Tuning a minibinder against a uracil-DNA glycosylase-like protein

A site built largely from loops, rich in glycine and dotted with charges, offers a binder little hydrophobic surface to bury. Its backbone groups and polar side chains are already well served by water, so whatever displaces that water must match them in shape and chemistry. This was the problem facing a 63-residue helical minibinder on its target, a uracil-DNA glycosylase-like domain-containing protein from Bacteroidota. All structures and binding outcomes here were computed, and none was measured.

Target sequence: MNKSTEFFDTKLDKIEHYQKFPSMRPFIGENYGKYNSRKIMLVAESHYLPPKSTISQNPENWYNSKQTDLSKEEIAWINTRGILSGDWKPNGHMIFRELNTRMSDFMDVKEFRAMTNVAFMNGFQRPAPETGDSIKKFCKPIDYKIGAQTINAVINIIEPDLVIFVSKLSWDELRWKIPKSELRVKYDFVCHPGTGGRYWHNKNYEHGMKKFKSLIESEVNTNV

Starting binder sequence: MSKETLKKLLAEAEKIYDSIQEMMKIVRRHPGEEGSDEIGEQLVAQNYAIIDVLNALDDLIEQ

Structure prediction before any mutation:
Amino acid sequence: MNKSTEFFDTKLDKIEHYQKFPSMRPFIGENYGKYNSRKIMLVAESHYLPPKSTISQNPENWYNSKQTDLSKEEIAWINTRGILSGDWKPNGHMIFRELNTRMSDFMDVKEFRAMTNVAFMNGFQRPAPETGDSIKKFCKPIDYKIGAQTINAVINIIEPDLVIFVSKLSWDELRWKIPKSELRVKYDFVCHPGTGGRYWHNKNYEHGMKKFKSLIESEVNTNV
Amino acid sequence: MSKETLKKLLAEAEKIYDSIQEMMKIVRRHPGEEGSDEIGEQLVAQNYAIIDVLNALDDLIEQ
């Protein structure tokens, strides 16, 4: 069962970006915080739009838009909860298949998707201008600002113990723009599990799957 | 095999990996079109196969 809880939605709906694009609200698994009493949040990189879509090419056009300006297909492509709750295509959604497979193994969870034990969102709130490509070469200052502000707002609502960036770009450009808070949040990163996977699967790479296993399995129950 | 030879193989395997990434990107830009799912599945399989080669070469070089 691949469900996001609606428990936080009253507060999430007050976040400015989600007032414009409610489909982009984070997936917060119904078992969030139940694995070893740890609230784990994953932050990836960006959504995509259908190849013919142009609305995200200009940041000003995108951030001045809202969900009602999108086609039905475009809405489906930015629907974080719909994508994570749906069937993951063999030729796509590699990040979710890989994360779920690894966490299923590391958490010893077989009876449901391990992704329901965590929260997930993309760090950048503008879909990549070119389908299938990283947003990296298209980023503008406003992308960093809105991304960090939105991540910070979500953190203050769902109060994770551990935030793992699963994109080096999101880590490099967004993590350090998140203001300090009174929450005791541990931050770390691993390379993107869905971008071909070369470094993710490389045993000698410091920030790949081996590090992810260590972060998931570590007993950082500091509140006990 | 010598580390010089292993590094030459690694360079060639990296070119193969890069080509597979480009092909996967092309296919992802044609969702729902005839053949895209089937070709994409084959490219995903090739992607994992070349990663295994890259990792084996990396391991041998690091010895």
């Amino acid at each position: 069962m691949n469900k996001s809880t609606e428990f936080f939605d009253t507060k999430l709906d007050k976040i400015e970006h989600y007032q414009k694009f409610p489909s982009m609200r984070p997936f917060i698994g119904e078992n969030y915080g139940k694995y070893n009493s740890r609230k784990i949040m994953l932050v990836a990189e960006s959504h995509y739009l259908p190849p013919k879509s142009t609305i995200s090419q200009n940041p000003e056009n995108w951030y001045n838009s809202k969900q009602t300006d999108l086609s039905k297909e475009e809405i489906a492509w930015i629907n974080t909860r719909g994508i994570l709750s749906g069937d993951w295509k063999p030729n796509g959604h590699m990040i979710f298949r890989e994360l779920n497979t690894r966490m299923s193994d590391f958490m010893d969870v077989k009876e449901f998707r391990a992704m329901t034990n965590v929260a997930f969102m993309n760090g950048f709130q503008r879909p990549a201008p070119e389908t299938g490509d990283s947003i990296k070469k298209f980023c503008k200052p406003i992308d960093y600002k809105i991304g960090a502000q939105t991540i910070n707002a979500v953190i203050n609502i769902i109060e994770p113990d551990l935030v793992i960036f699963v994109s080096k770009l999101s880590w490099d450009e967004l993590r350090w723009k998140i203001p300090k808070s009174e929450l005791r949040v541990k931050y770390d990163f691993v390379c993107h599990p869905g971008t071909g996977g070369r470094y993710w699967h490389n045993k000698n790479y410091e920030h790949g799957m081996k590090k992810f296993k260590s972060l998931i399995e570590s007993e950082v129950n500091t509140n006990v | 095999m010598s580390k010089e030879t292993l590094k030459k193989l690694l360079a060639e395997a990296e070119k193969i990996y890069d080509s597979i990434q480009e092909m996967m990107k092309i296919v992802r830009r044609h969702p729902g079109e005839e053949g895209s799912d089937e070709i994409g599945e084959q490219l995903v399989a090739q992607n994992y196969a070349i990663i295994d080669v890259l990792n084996a070469l990396d391991d041998l070089i690091e010895q």

At the start, the binder's first helix reached target R198, M94 and D133, its connecting loop met target P51 and W77, and its second helix ran past target P90 and the stretch from G196 to N204. Each trial mutated the best binder so far, called the parent, and was compared with it.

Trial 1 made N47Y in the second helix and ranked far higher. The asparagine had hydrogen bonded to the backbone of target G196. The tyrosine lay against target M94 and G197 and bonded to the backbone of G194 and G197, probably suiting this patch by combining a flat ring with a polar tip. Binder Q21 also gained a hydrogen bond to the target's T195 backbone, and binder M24 and R28 to target N91. This design became the parent.

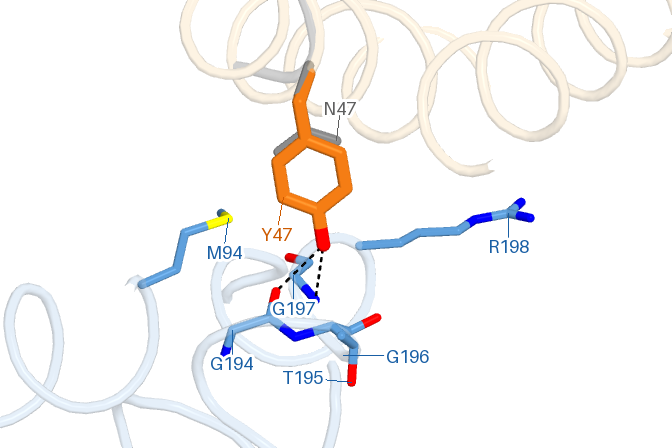
N47Y beside target M94 and G194 through R198, with the old side chain gray, the new one orange and target residues blue. Here and below, any dashes link polar atoms that lie close in one sampled model; only those that persist from model to model count as bonds in the text.

Trial 2 combined Q21N in the first helix with Q46A in the second, and ranked far lower. Position 46 had no stable target contact in either form. The shorter amide at 21 no longer reached the target's T195 backbone, and binder M24 and R28 lost their bonds to target N91. Lost reach is a plausible cause, although Q46A may have contributed.

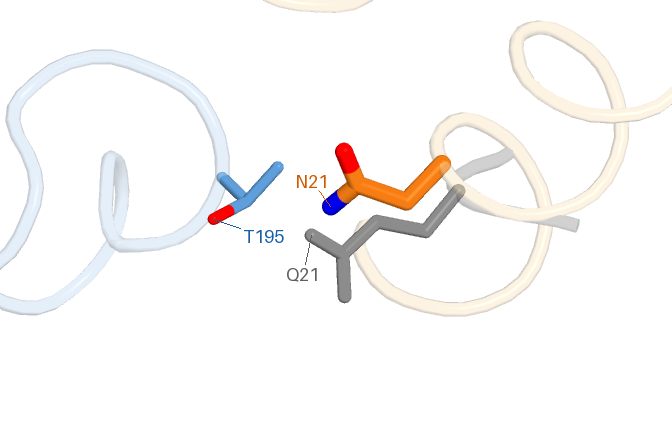
Q21N beside target T195.

In trial 3, Q21D alone was predicted to destabilize the complex greatly. The same bonds to target T195 and N91 disappeared, though the backbone of binder S36 picked up N91. Aspartate and asparagine are both a carbon shorter than glutamine, which suggests that length mattered here.

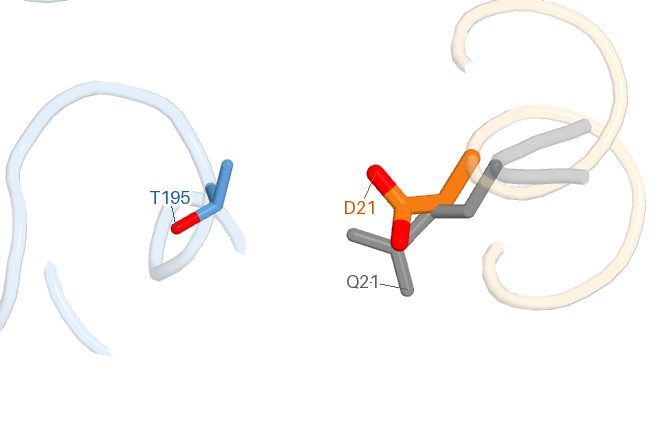
Q21D beside target T195.

Trial 4, Y17F in the first helix with E62A in the second, ranked lower. Either ring at 17 rested against target R198, and neither residue at 62 held the target. Binder R28 lost its bond to target N91 amid other shifts, but the contacts at the mutated positions do not explain the result.

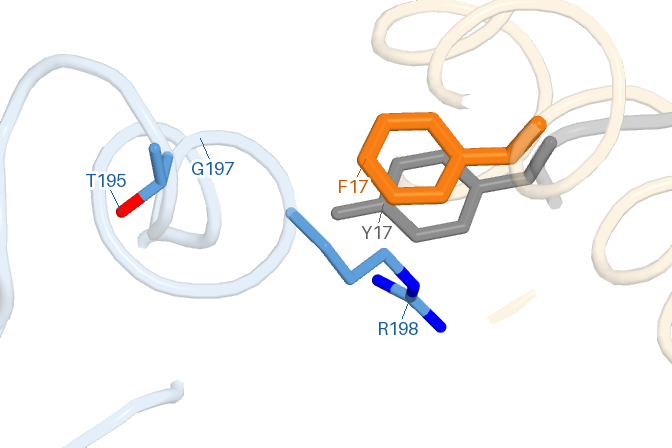
Y17F near target T195, G197 and R198.

K25S and L54D, one in each helix, were predicted to destabilize the complex in trial 5. The lysine had formed a salt bridge with target D133, which serine only grazed. The leucine had lain against target R198, which aspartate scarcely reached despite its complementary charge. Either loss could account for the drop.

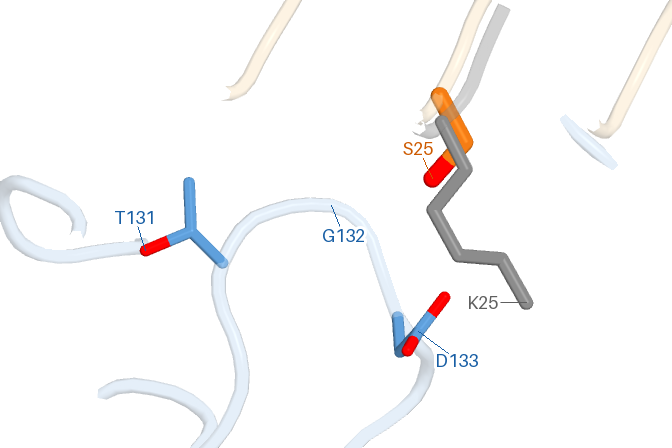
K25S beside target T131, G132 and D133.

Trial 6 placed E14L in the first helix and ranked lower. Leucine kept contact with target R198 but could not replace the glutamate's salt bridge, so charge pairing appears useful here. Farther away, binder M24 and R28 lost their bonds to target N91.

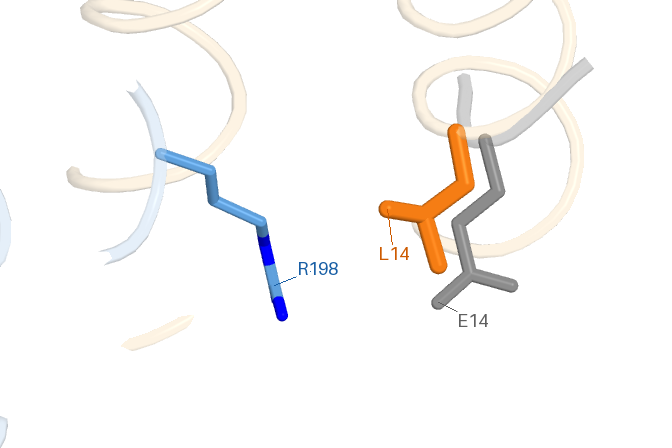
E14L beside target R198.

Trial 7 changed the loop with P31Q and G32Y, which were predicted to stabilize the complex. The proline had touched target P51 and W77, while the glycine had no lasting contact. Both new side chains lay against target W77 and K89, and the backbone of binder Q31 hydrogen bonded to K89. Binder D37 gained a salt bridge to that lysine, while binder R29 lost its own to target E130. Fuller coverage of the tryptophan and lysine probably helped, and both mutations were carried forward.

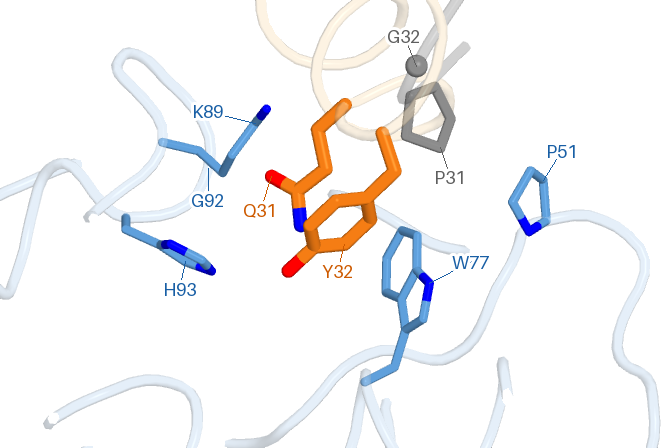
P31Q and G32Y among target P51, W77, K89, G92 and H93.

With L54Q and N55S in the second helix, trial 8 ranked lower. Glutamine still met target R198, though it is more polar than leucine. Serine gave up the asparagine's hydrogen bond to target N202, perhaps for lack of reach, and binder Q21 lost its bond to target T195.

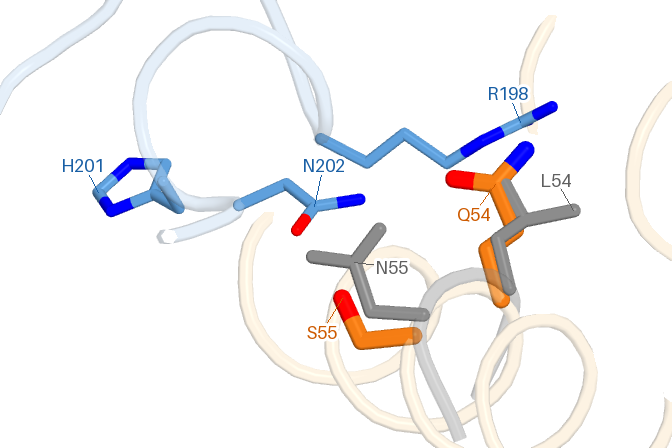
N55S and L54Q near target R198, H201 and N202.

Trial 9 paired R28N in the first helix with Y32G in the loop and ranked far lower. In the parent, the arginine had hydrogen bonded to target N91 and the backbone of G132, while the tyrosine covered target W77 and K89. The mutant could not be placed reliably on the target, so its contacts are unknown. Removing neighboring anchors together may have left this end of the binder unsupported.

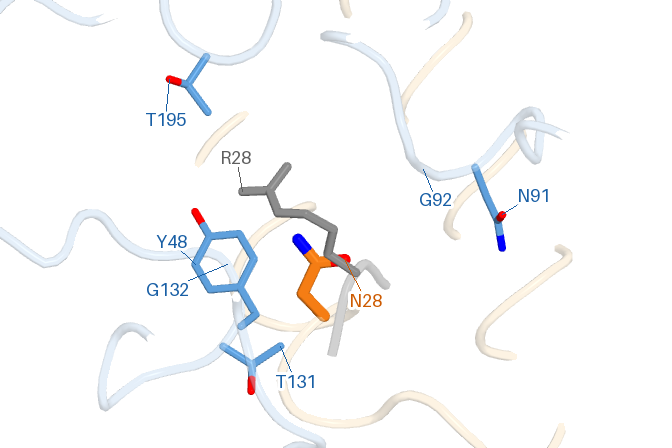
R28N with target Y48, N91, G92, T131, G132 and T195.

The loop mutations Q31P and Y32D ranked lower in trial 10. Proline returned to target P51, and the pair's contacts with target W77 and K89 were lost. The aspartate also sat near target E73, where like charges would be expected to repel.

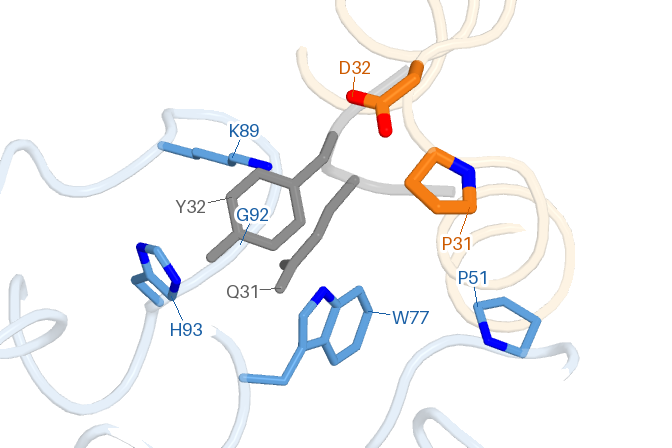
Q31P and Y32D among target P51, W77, K89, G92 and H93.

Trial 11 introduced V27E in the first helix and D59E in the second, and was predicted to stabilize the complex. Both old residues had only brushed the target. Now E27 hydrogen bonded to target N91 and E59 formed a salt bridge with target K203, plausibly because glutamate reaches farther. Binder E41 also gained a salt bridge to target R97. Binder Q21 lost its bond to target T195, so that bond was evidently dispensable in this setting. Both mutations entered the parent, their separate contributions unknown.

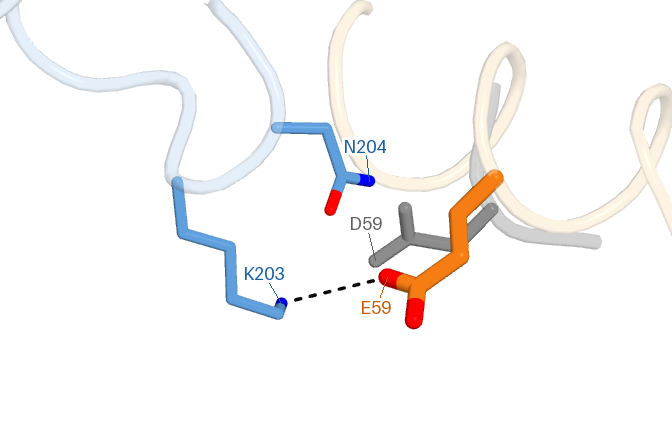
D59E beside target K203 and N204.

L54F and E59A, both in the second helix, ranked lower in trial 12. Phenylalanine leaned on target R198 as leucine had, but alanine abandoned the salt bridge to target K203. The bridge from binder E41 to target R97 also went. Lost charge pairing is a likely explanation, though the bulkier ring may share the blame.

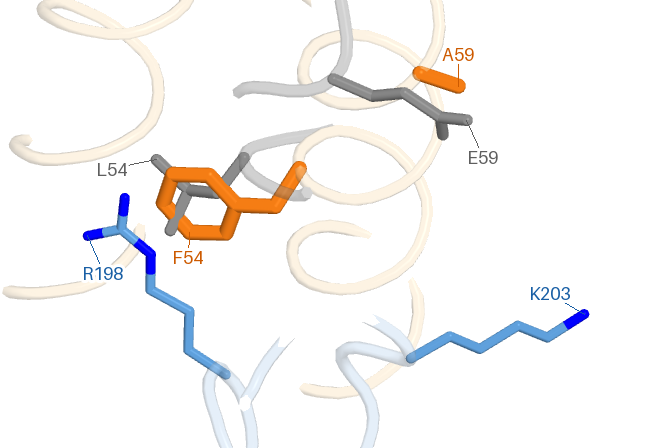
L54F and E59A beside target R198 and K203.

Trial 13 made Y47R and L54A in the second helix, and a large destabilization of the complex was predicted. Arginine kept contact with target M94 and the bond to the G194 backbone, but lacked the tyrosine's bonds to target T195 and G197. Alanine still touched target R198, while binder N55 lost its bond to that residue's backbone.

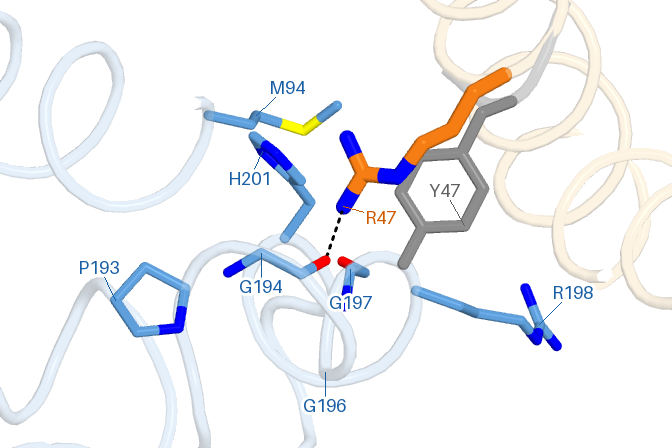
Y47R with target M94, P193, G194, G196, G197, R198 and H201.

In trial 14, E27L in the first helix and E41K in the second ranked lower. The leucine side chain could not hydrogen bond to target N91. Lysine stayed against target P90 but replaced the acidic partner of target R97 with a positive charge. Each mutation thus removed a polar pairing, and either may have mattered.

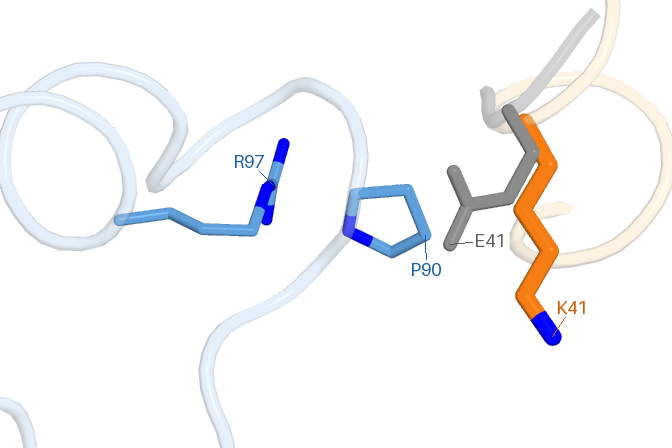
E41K beside target P90 and R97.

Trial 15, with R28W in the first helix and D37L in the second, ranked far lower. Tryptophan spread across target Y48, W77, G92 and G132 but made none of the arginine's hydrogen bonds. Leucine forfeited the salt bridge to target K89. The added nonpolar contact apparently could not repay these polar losses.

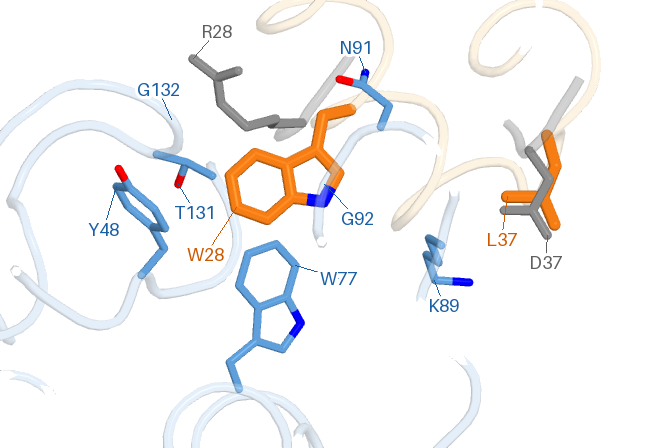
R28W and D37L among target Y48, W77, K89, N91, G92, T131 and G132.

Y47R by itself, in trial 16, was predicted to destabilize the complex severely. No trustworthy bound arrangement emerged, so the arginine's contacts cannot be described. Replacing the tyrosine that fitted against target M94 and the nearby backbone was therefore enough for a large drop without L54A.

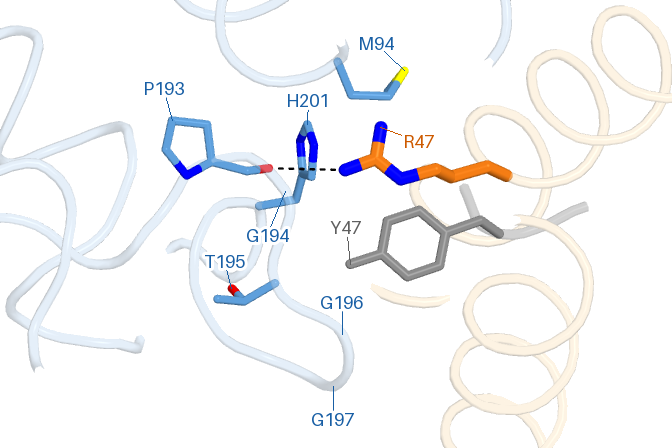
Y47R with target M94, P193 through G197, and H201.

Trial 17 combined D37E and Y47H in the second helix and ranked lower. The glutamate touched target P90 but missed the salt bridge to K89, so a longer acid does not always pair better. Histidine kept a ring against target M94 yet lost the tyrosine's bonds to the target backbone, probably because it is shorter.

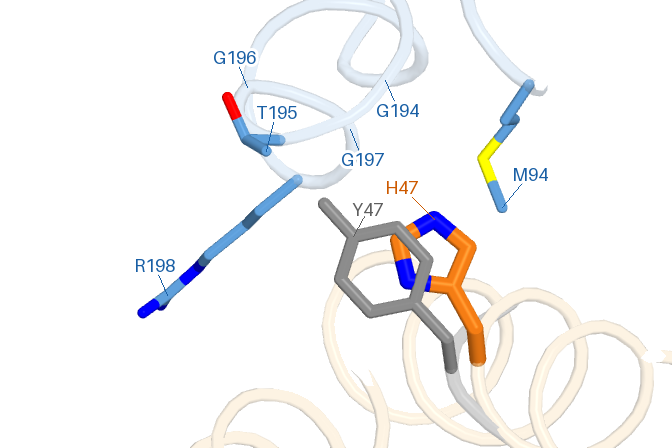
Y47H beside target M94 and G194 through R198.

Trial 18 repeated R28N and Y32G on the newer parent and ranked lower. Asparagine touched target G132 without the arginine's hydrogen bonds, and glycine left target W77 and only skimmed K89. The penalty was milder than in trial 9, possibly because binder E27 and E59 now supplied other attachments.

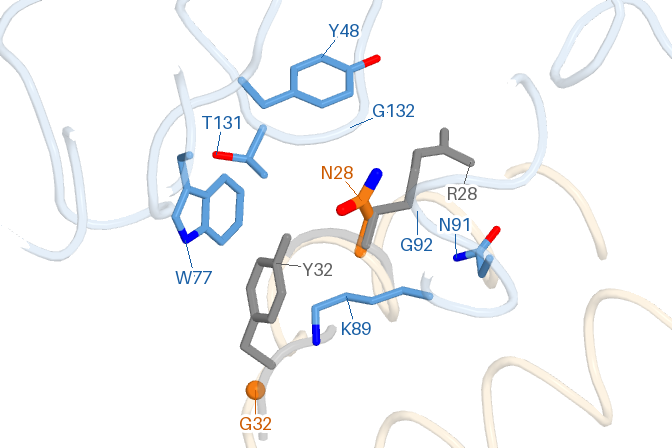
R28N and Y32G among target Y48, W77, K89, N91, G92, T131 and G132.

The best design overall came from trial 11. It carried N47Y, P31Q, G32Y, V27E and D59E, ranked far higher than the starting binder, and had a confidently predicted interface.

Final binder sequence: MSKETLKKLLAEAEKIYDSIQEMMKIERRHQYEEGSDEIGEQLVAQYYAIIDVLNALDELIEQ

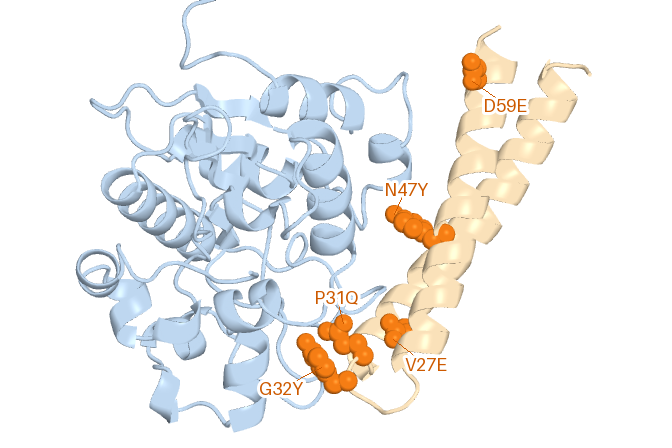
The final complex, with the target pale blue, the binder pale orange and side chains that differ from the start as orange spheres.

On this target, the predictions most clearly favor tyrosine at binder position 47, with its ring against target M94 and hydrogen bonds to the glycine-rich backbone beside it. Single mutations also support an acid at binder 14 for target R198, and glutamine over shorter residues at binder 21.

Evidence from paired mutations is less specific. It favors binder Q31 and Y32 near target W77 and K89, binder R28 linking target N91 and G132, and binder E27 bonding to N91. It also supports binder L54 against target R198 and binder N55 bonding to target N202. Around these, the predictions prefer matched charges of suitable length, with binder K25, D37, E41 and E59 facing target D133, K89, R97 and K203, respectively. They disfavor arginine at binder 47, and designs that put an acid near target E73, shorten side chains that bond to the target, or trade polar partners for hydrophobic bulk.